Scientist: The surface our binder covers is a mostly helical patch of a bacterial phosphoglycolate phosphatase, where leucines and alanines lie among charged and polar side chains. The binder is a minibinder of 75 residues.

The target sequence is: MSDNPLDTNFQKKNEFLIGIDSDGCAFDSMEIKHKECFIPNFINYFGLQPISKYAREAAEFTNLYSKWRGANRFISYTLALDLLEERPEVQSRNVTVPKLQGVRDWLERETKLGNPTLTAEVEKTKDADLELALKWSLAVNEMIADMVHDVPPYPNVRESLQKLDPVADMIVCSATPNEALNKEWEEHDIAQYVDAICGQEAGSKKETLGQAKACGYEAEKVLMIGDAPGDMKAAEAVGALFYPINPGAEEASWERFIGEACDKFLKGEYAGEYQAKVIAEFDSYLPELPPWKR

The starting binder is: MSEELRALFWEAKSLMKQARNADLEEFLEIIKRMRELFKEFDEVLEEEEDDEGESGESSYIRSRIAFWKEQLGLD

Here is the predicted structure of the unmutated complex.
């Protein structure tokens, strides 16, 4: 079976094309992954128990509610350590916040960030920082595999897919591996509404959205739905429109989609002023500075 | 599902749990054993695919082994 379903099974059948992200967009899965899997292991492996409240605040901001939403875990969690170290409340507790210099050096030289390349780097260098980061990252993925299930799509997702199904060709564009992605969409009986499920193996979101668009859709009839800056950039790169699911206001975003934005898109009224307003709002949900620094 | 595959699966699971609290020397030993284990698993699995049908347990175990192979980059 092809790693990229667009190569064998996809062709234009309808006037409109929808690309839709999965985690934190269709499914309420970004919250549980970070809050219940990444962050508890972050606290445990890096010895942050004495400052756990602040560790959670830093990691939640960086990964969920900032311009770094969707960044690689090794990048975003070292940023969280930086934010944590800066806090007066942390400084007053006489706690050493790990620097992880070995990880920071590795980030400068590695182009394919992930557990496989980190495993090889630990074996090669025997660097203690890299080993610690690898143990954390392996524990995170093990906990995700065990804990993250029965996480439903947001309210109005199914209904939006049902509304679009008769008039749009739809693809899932996600960085999640194909097998896990297919299982999630099938588990909740919404896989039937999409024409292709494109996970990590199918290519980047830009590549898969672009490949689908090349099947003959007009630019203003292509919409990317996503929750992170990377989703918006993918849409921009291929000349598609973008509808954000705002982090922390996902239910309201989907309610507005099904009640207003979807119809504007289908009528050719989404591009321009309406989209600009919606994107400006999205930018306000993903600030650079955390609440305690403003 | 053969007892050999089941035993290899439980060993792999135990090693991954041990890795969480391992020091560096122990961790490297675990990775070394995991490489040997995956090779052995593939050899036994190849024999069973010739002789037996697929089961839910077999599918689950294969999925878990594949998951760990990918995580460690040991395919």
């Amino acid at each position: 079976m092809s790693d990229n379903p667009l190569d064998t099974n996809f062709q234009k059948k309808n006037e409109f094309l929808i690309g839709i992200d999965s985690d934190g967009c269709a499914f309420d899965s970004m919250e549980i992954k970070h809050k219940e899997c990444f962050i508890p292991n972050f606290i445990n492996y890096f010895g942050l128990q004495p400052i756990s409240k602040y560790a959670r605040e830093a990691a939640e901001f960086t990964n969920l509610y900032s311009k770094w939403r969707g960044a690689n875990r090794f990048i975003s969690y070292t940023l969280a350590l930086d934010l944590l170290e800066e806090r007066p409340e942390v400084q007053s507790r006489n706690v050493t916040v790990p620097k992880l210099q070995g990880v920071r050096d590795w980030l400068e030289r590695e182009t394919k960030l992930g557990n496989p390349t980190l495993t090889a780097e630990v074996e090669k260098t025997k660097d203690a920082d890299l080993e610690l980061a690898l143990k954390w990252s392996l524990a995170v993925n093990e906990m995700i595999a065990d804990m993250v299930h029965d996480v439903p799509p947001y309210p109005n997702v199914r209904e939006s897919l049902q509304k679009l199904d008769p008039v749009a060709d739809m693809i899932v564009c996600s960085a999640t591996p194909n097998e896990a992605l297919n299982k999630e969409w099938e588990e909740h009986d919404i896989a039937q509404y999409v024409d292709a499920i494109c996970g990590q193996e199918a290519g980047s979101k830009k590549e898969t959205l672009g490949q689908a668009k090349a099947c003959g859709y007009e630019a203003e009839k292509v919409l990317m739905i996503g929750d992170a800056p990377g989703d918006m950039k993918a849409a921009e790169a291929v000349g598609a429109l973008f509808y954000p699911i705002n982090p922390g206001a996902e239910e309201a975003s989907w309610e507005r989609f099904i009640g207003e934005a979807c119809d504007k898109f289908l009528k050719g009224e989404y591009a321009g002023e309406y989209q600009a307003k919606v994107i400006a709002e999205f930018d306000s949900y993903l600030p650079e500075l955390p609440p305690w620094k403003r | 599902m053969s007892e050999e595959l089941r035993a290899l699966f439980w060993e792999a699971k135990s090693l991954m749990k041990q890795a969480r609290n391992a020091d560096l020397e122990e961790f490297l030993e675990i990775i070394k054993r995991m490489r040997e284990l995956f090779k052995e698993f593939d050899e036994v699995l190849e024999e069973e695919e010739d002789d037996e049908g697929e089961s839910g347990e077999s599918s689950y175990i294969r999925s878990r082994i594949a998951f760990w192979k990918e995580q460690l980059g040991l395919d």

How do the two meet?

Colleague: Every structure and outcome here is computed, and none comes from a measurement. On binder helix 2, Leu24, Phe27 and Leu28 rest against the target between Glu123 and Leu138, while Arg35 forms a salt bridge with target Glu123. Binder helix 3 reaches target Asn115, Leu138, Asn141, Glu142 and Ala145. Each step is compared with the parent sequence, meaning the best design so far.

Scientist: What does Q71D do?

Colleague: It is predicted to boost binding. Gln71, on binder helix 3, hydrogen-bonds to target Asn115 and Asn141. Aspartate keeps both bonds and adds packing against Asn115 and Leu138, so the shorter side chain may fit more snugly. Q71D joins the parent sequence.

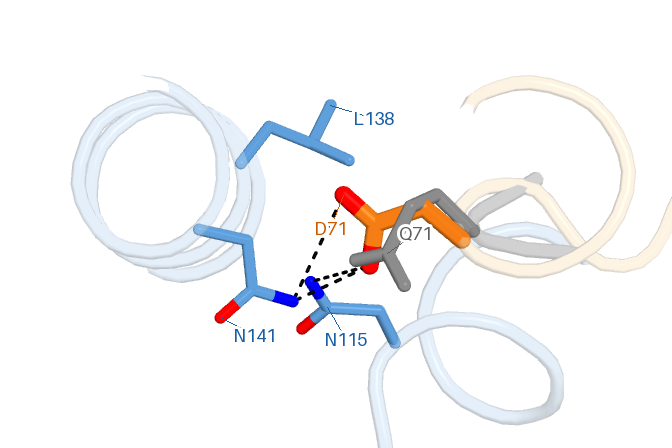
Q71D beside target Asn115, Leu138 and Asn141, with the old side chain gray, the new one orange and target residues blue. Only one of the repeated predictions is pictured each time, with dashes for its possible hydrogen bonds; only those that persist from model to model count as bonds in the text.

Scientist: And F27Y, on helix 2?

Colleague: That is a far poorer predicted binder. Binder Phe27 lies against target Glu131, Leu134, Lys135 and Leu138, whereas the tyrosine variant cannot be placed reliably on the target. A plausible reason is that the added hydroxyl would be buried among nonpolar atoms without a hydrogen-bond partner. Phe27 stays.

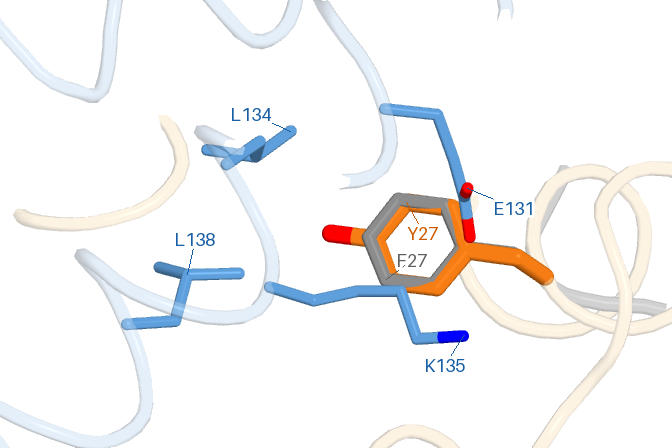
F27Y with target Glu131, Leu134, Lys135 and Leu138.

Scientist: How does R20W fare?

Colleague: It is predicted to diminish binding and is set aside. Arg20, on binder helix 1, only grazes target Tyr45, while tryptophan packs against Ala139 and Glu142. Binder Ser63 gains a hydrogen bond to target Glu179, but binder Phe27 and Ile31 lose contact with target Glu131 and Glu123, respectively. The bulky ring may make its contacts at the expense of helix 2.

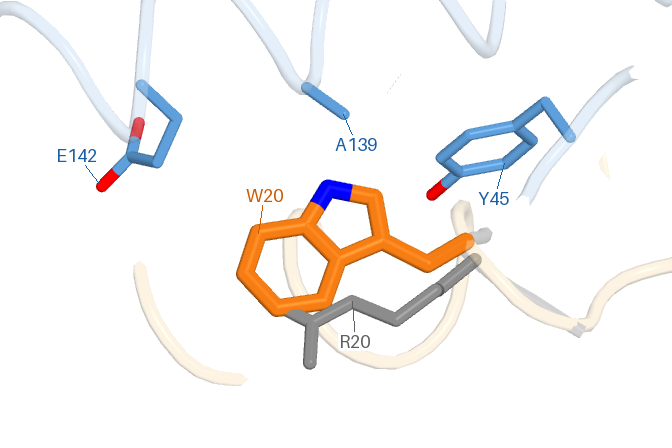
R20W with target Tyr45, Ala139 and Glu142.

Scientist: What about R64L?

Colleague: The result is a poorer predicted binder. Arg64, on binder helix 3, forms a salt bridge with target Glu142, and the uncharged leucine finds no lasting contact. Binder Arg20 pairs with Glu142 instead, apparently without making up the loss. The parent sequence keeps Arg64.

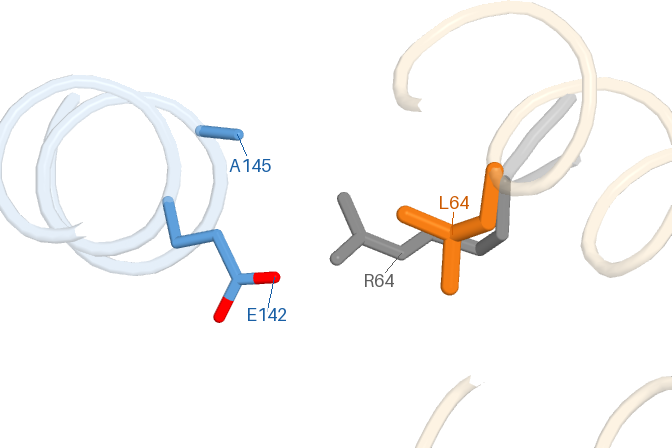
R64L with target Glu142 and Ala145.

Scientist: Suppose two mutations come together, D71T+G73M?

Colleague: The pair is predicted to diminish binding sharply, and neither is kept. In the parent sequence, Asp71 bonds to target Asn115 and Asn141, and Gly73, in the loop after helix 3, brushes target Pro116. The variant has no dependable bound arrangement. Branched threonine might fit badly, or the loop might need glycine's flexibility, but this step cannot separate the two.

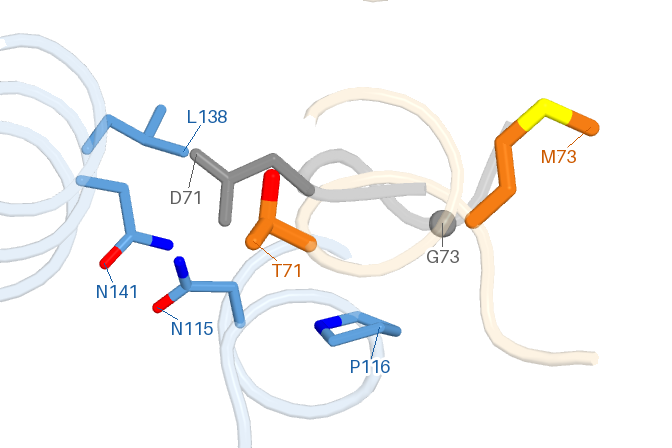
D71T+G73M with target Asn115, Pro116, Leu138 and Asn141.

Scientist: What happens with F27Y+R64A?

Colleague: This gives a much poorer predicted binder, so the parent sequence stands. Its position on the target is too uncertain to assign contacts. Alanine cannot reproduce the salt bridge from binder Arg64 to target Glu142, but F27Y alone already causes a large drop, so alanine's share is unknown.

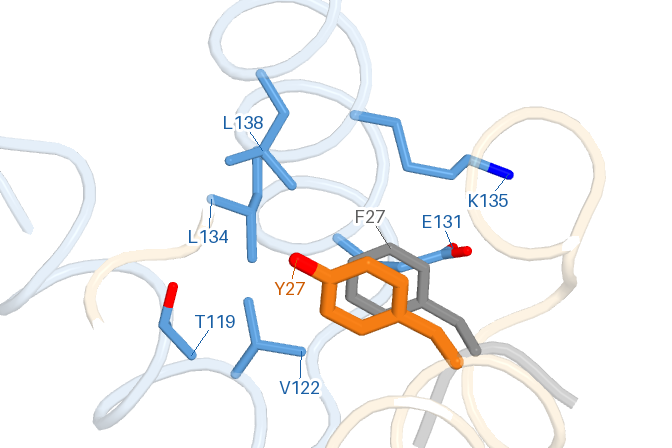
F27Y from this variant, laid onto the earlier design's pose, with target Thr119, Val122, Glu131, Leu134, Lys135 and Leu138.

Scientist: And R20V+D71Q?

Colleague: Together they are predicted to diminish binding, and the pair is dropped. Where binder Arg20 hardly meets the target, Val20 makes a backbone hydrogen bond to Tyr45 and packs against Leu138 and Ala139. Binder Gln71 keeps both asparagine bonds but loses packing against target Asn115, and binder Phe67 loses contact with target Glu142 and Ala145. Undoing Q71D is a likely cause, though valine's own effect is not isolated.

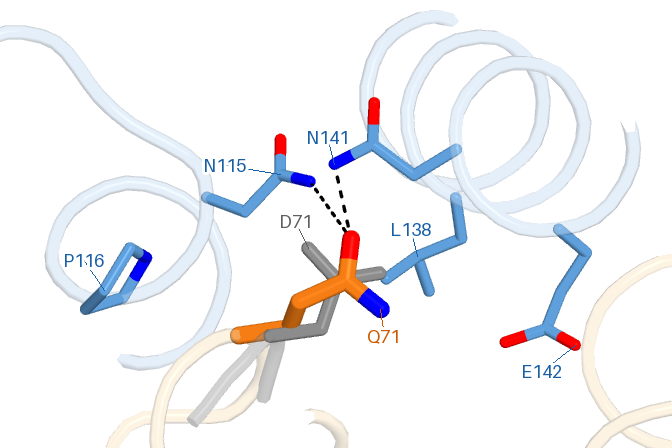
D71Q with target Asn115, Pro116, Leu138, Asn141 and Glu142.

Scientist: What comes of I31H?

Colleague: A far poorer predicted binder, which is not carried forward. Ile31, on binder helix 2, leans on target Glu123, and with histidine no trustworthy complex emerges. The site may need an aliphatic side chain against the glutamate's carbon atoms, a role a flat, polar ring would fill badly.

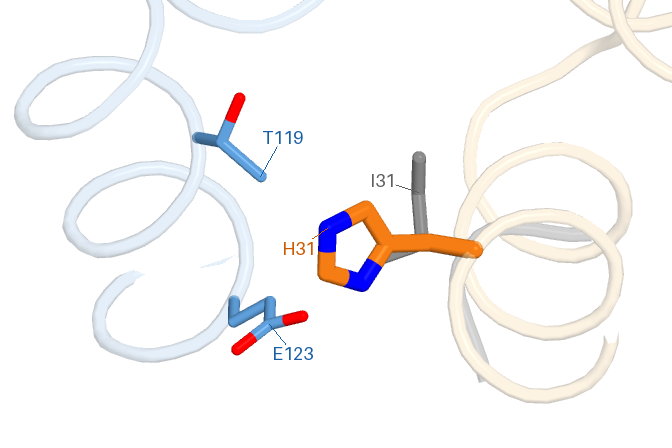
I31H with target Thr119 and Glu123.

Scientist: How about E70D?

Colleague: Predicted binding is essentially unchanged. Glu70, on binder helix 3, sits near target Glu201, another negative charge. The shorter aspartate avoids that close approach but only skims target Pro116. Any relief from repulsion seems too small to matter, and the parent sequence stays as it is.

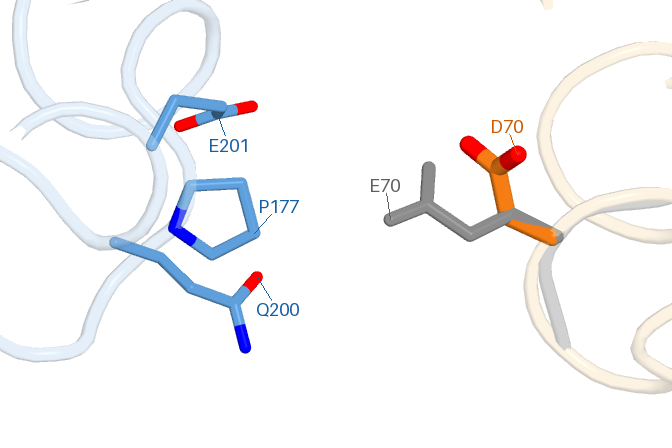
E70D with target Pro177, Gln200 and Glu201.

Scientist: What does R20V+I31L do?

Colleague: This pair is predicted to boost binding. Binder Val20 again replaces arginine's glancing contact with a backbone hydrogen bond to target Tyr45 and packing against Leu138 and Ala139. Binder Leu31 keeps isoleucine's contact with target Glu123 and also reaches Thr119. Both aliphatic side chains plausibly suit the carbon-rich surfaces they meet, but neither can take the credit alone.

Elsewhere, binder Met16 meets target Glu142, the Leu24 backbone bonds to target Glu131, and Ser63 bonds to target Glu179. Binder Phe27 gives up target Glu131 and Lys135, and Phe67 gives up target Glu142. Both mutations enter the parent sequence.

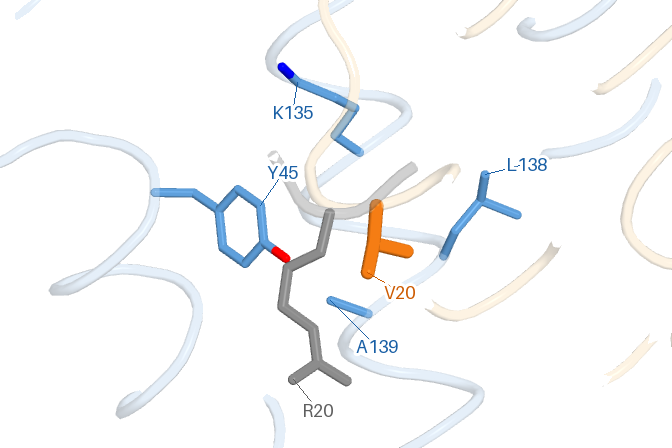
R20V with target Tyr45, Lys135, Leu138 and Ala139.

Scientist: And D23E?

Colleague: Predicted binding stays about level, so Asp23 remains. In the binder loop before helix 2, either acid makes only faint contact with target Glu131, and the extra length appears to offer nothing. Binder Asp71 loses its packing against target Asn141 with little evident effect.

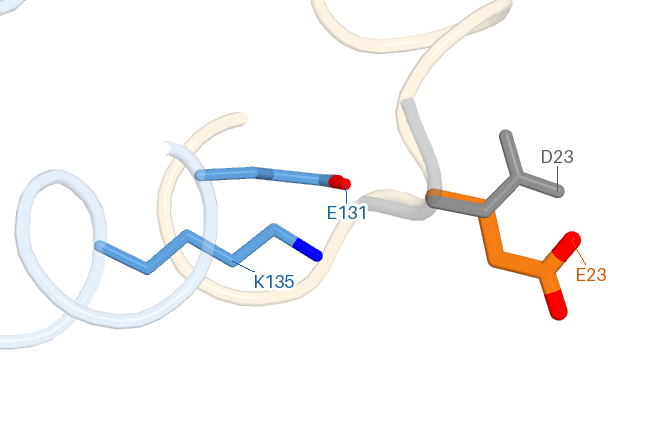
D23E with target Glu131 and Lys135.

Scientist: What about its neighbour, with A22I?

Colleague: Isoleucine makes a poorer predicted binder and is not adopted. Binder residue 22 bonds to target Lys135 through its backbone either way, so the larger side chain adds no contact. Meanwhile binder Met16 loses touch with target Glu142. A branched residue may strain the loop, though the contacts do not establish that.

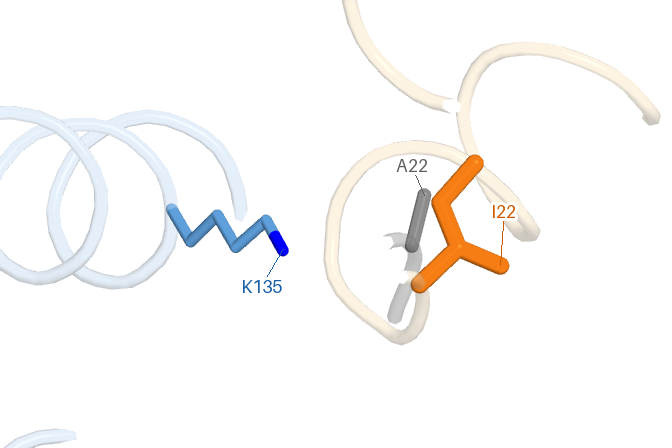
A22I with target Lys135.

Scientist: How does L28Q turn out?

Colleague: It is predicted to diminish binding. Leu28, on binder helix 2, packs against target Glu123 and Lys126, whereas glutamine merely brushes those two and Val122. Binder Asp71 also loses packing against target Asn141. Glutamate and lysine have nonpolar stems beneath their charged tips, and leucine probably covers these better than an amide can. Leu28 is retained.

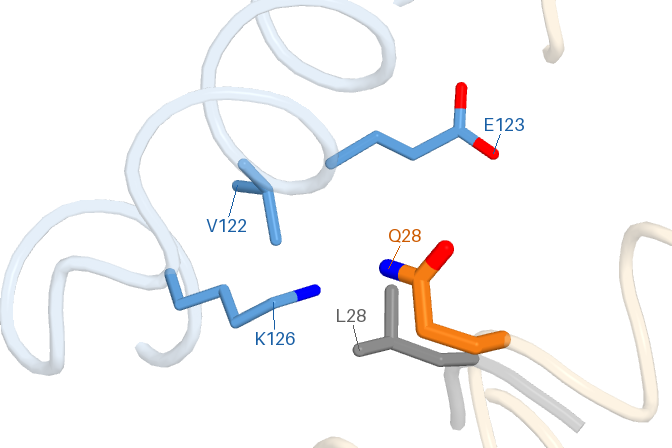
L28Q with target Val122, Glu123 and Lys126.

Scientist: And E70Y?

Colleague: That is a better predicted binder. In the current parent sequence, Glu70 scarcely reaches target Pro116. Tyrosine packs against both Pro116 and Gln200 and hydrogen-bonds to Gln200. Binder Ser63 adds packing against target Glu179, while Asp71 loses its packing against target Asn141. Since aspartate here makes little difference, the gain likely comes from a ring that can lie against proline while offering a polar group nearby. E70Y is carried forward.

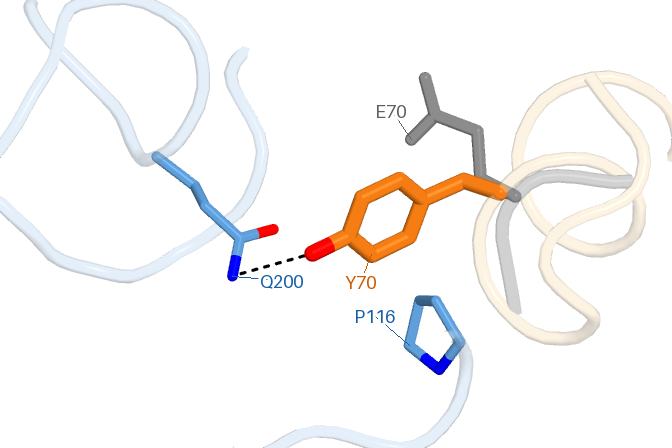
E70Y with target Pro116 and Gln200.

Scientist: Which design is best overall?

Colleague: The one carrying R20V+I31L+E70Y+Q71D. It is a far better predicted binder than the starting design, and its interface is modelled with confidence.

Its sequence is: MSEELRALFWEAKSLMKQAVNADLEEFLEILKRMRELFKEFDEVLEEEEDDEGESGESSYIRSRIAFWKYDLGLD

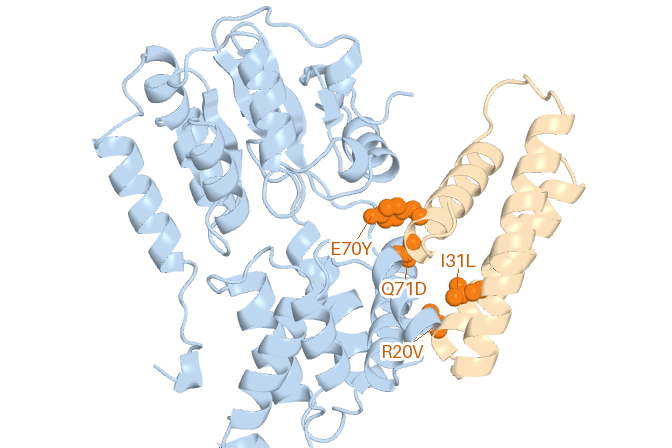
The whole final complex, with the target pale blue, the binder pale orange and side chains that differ from the start as orange spheres.

Scientist: So what does this target want from a binder?

Colleague: The predictions favor nonpolar side chains along binder helix 2: Phe27 against target Leu134 and Leu138, and leucines at 24, 28 and 31 against target Thr119, Glu123, Lys126 and Glu131. A compact valine at binder position 20, covering target Leu138 and Ala139, is favored in combination with Leu31.

Polar contacts surround this packing. Binder Arg35 and Arg64 pair with target Glu123 and Glu142, and binder Trp68 and Ser63 hydrogen-bond to target Glu142 and Glu179, although of these four only Arg64 is probed by mutation. Binder position 71 favors a short aspartate bonding to target Asn115 and Asn141, despite the like charge of nearby Glu142. Position 70 favors a tyrosine that reaches target Pro116 and Gln200.

On the binder, the predictions argue against more polar replacements in the packed face, namely tyrosine at 27, glutamine at 28 and histidine at 31. They also disfavor the bulk of tryptophan at 20 or isoleucine at 22, the loss of arginine at 64, and the D71T+G73M pair. Exchanging one acid for the other at 23 or 70 offers no predicted gain.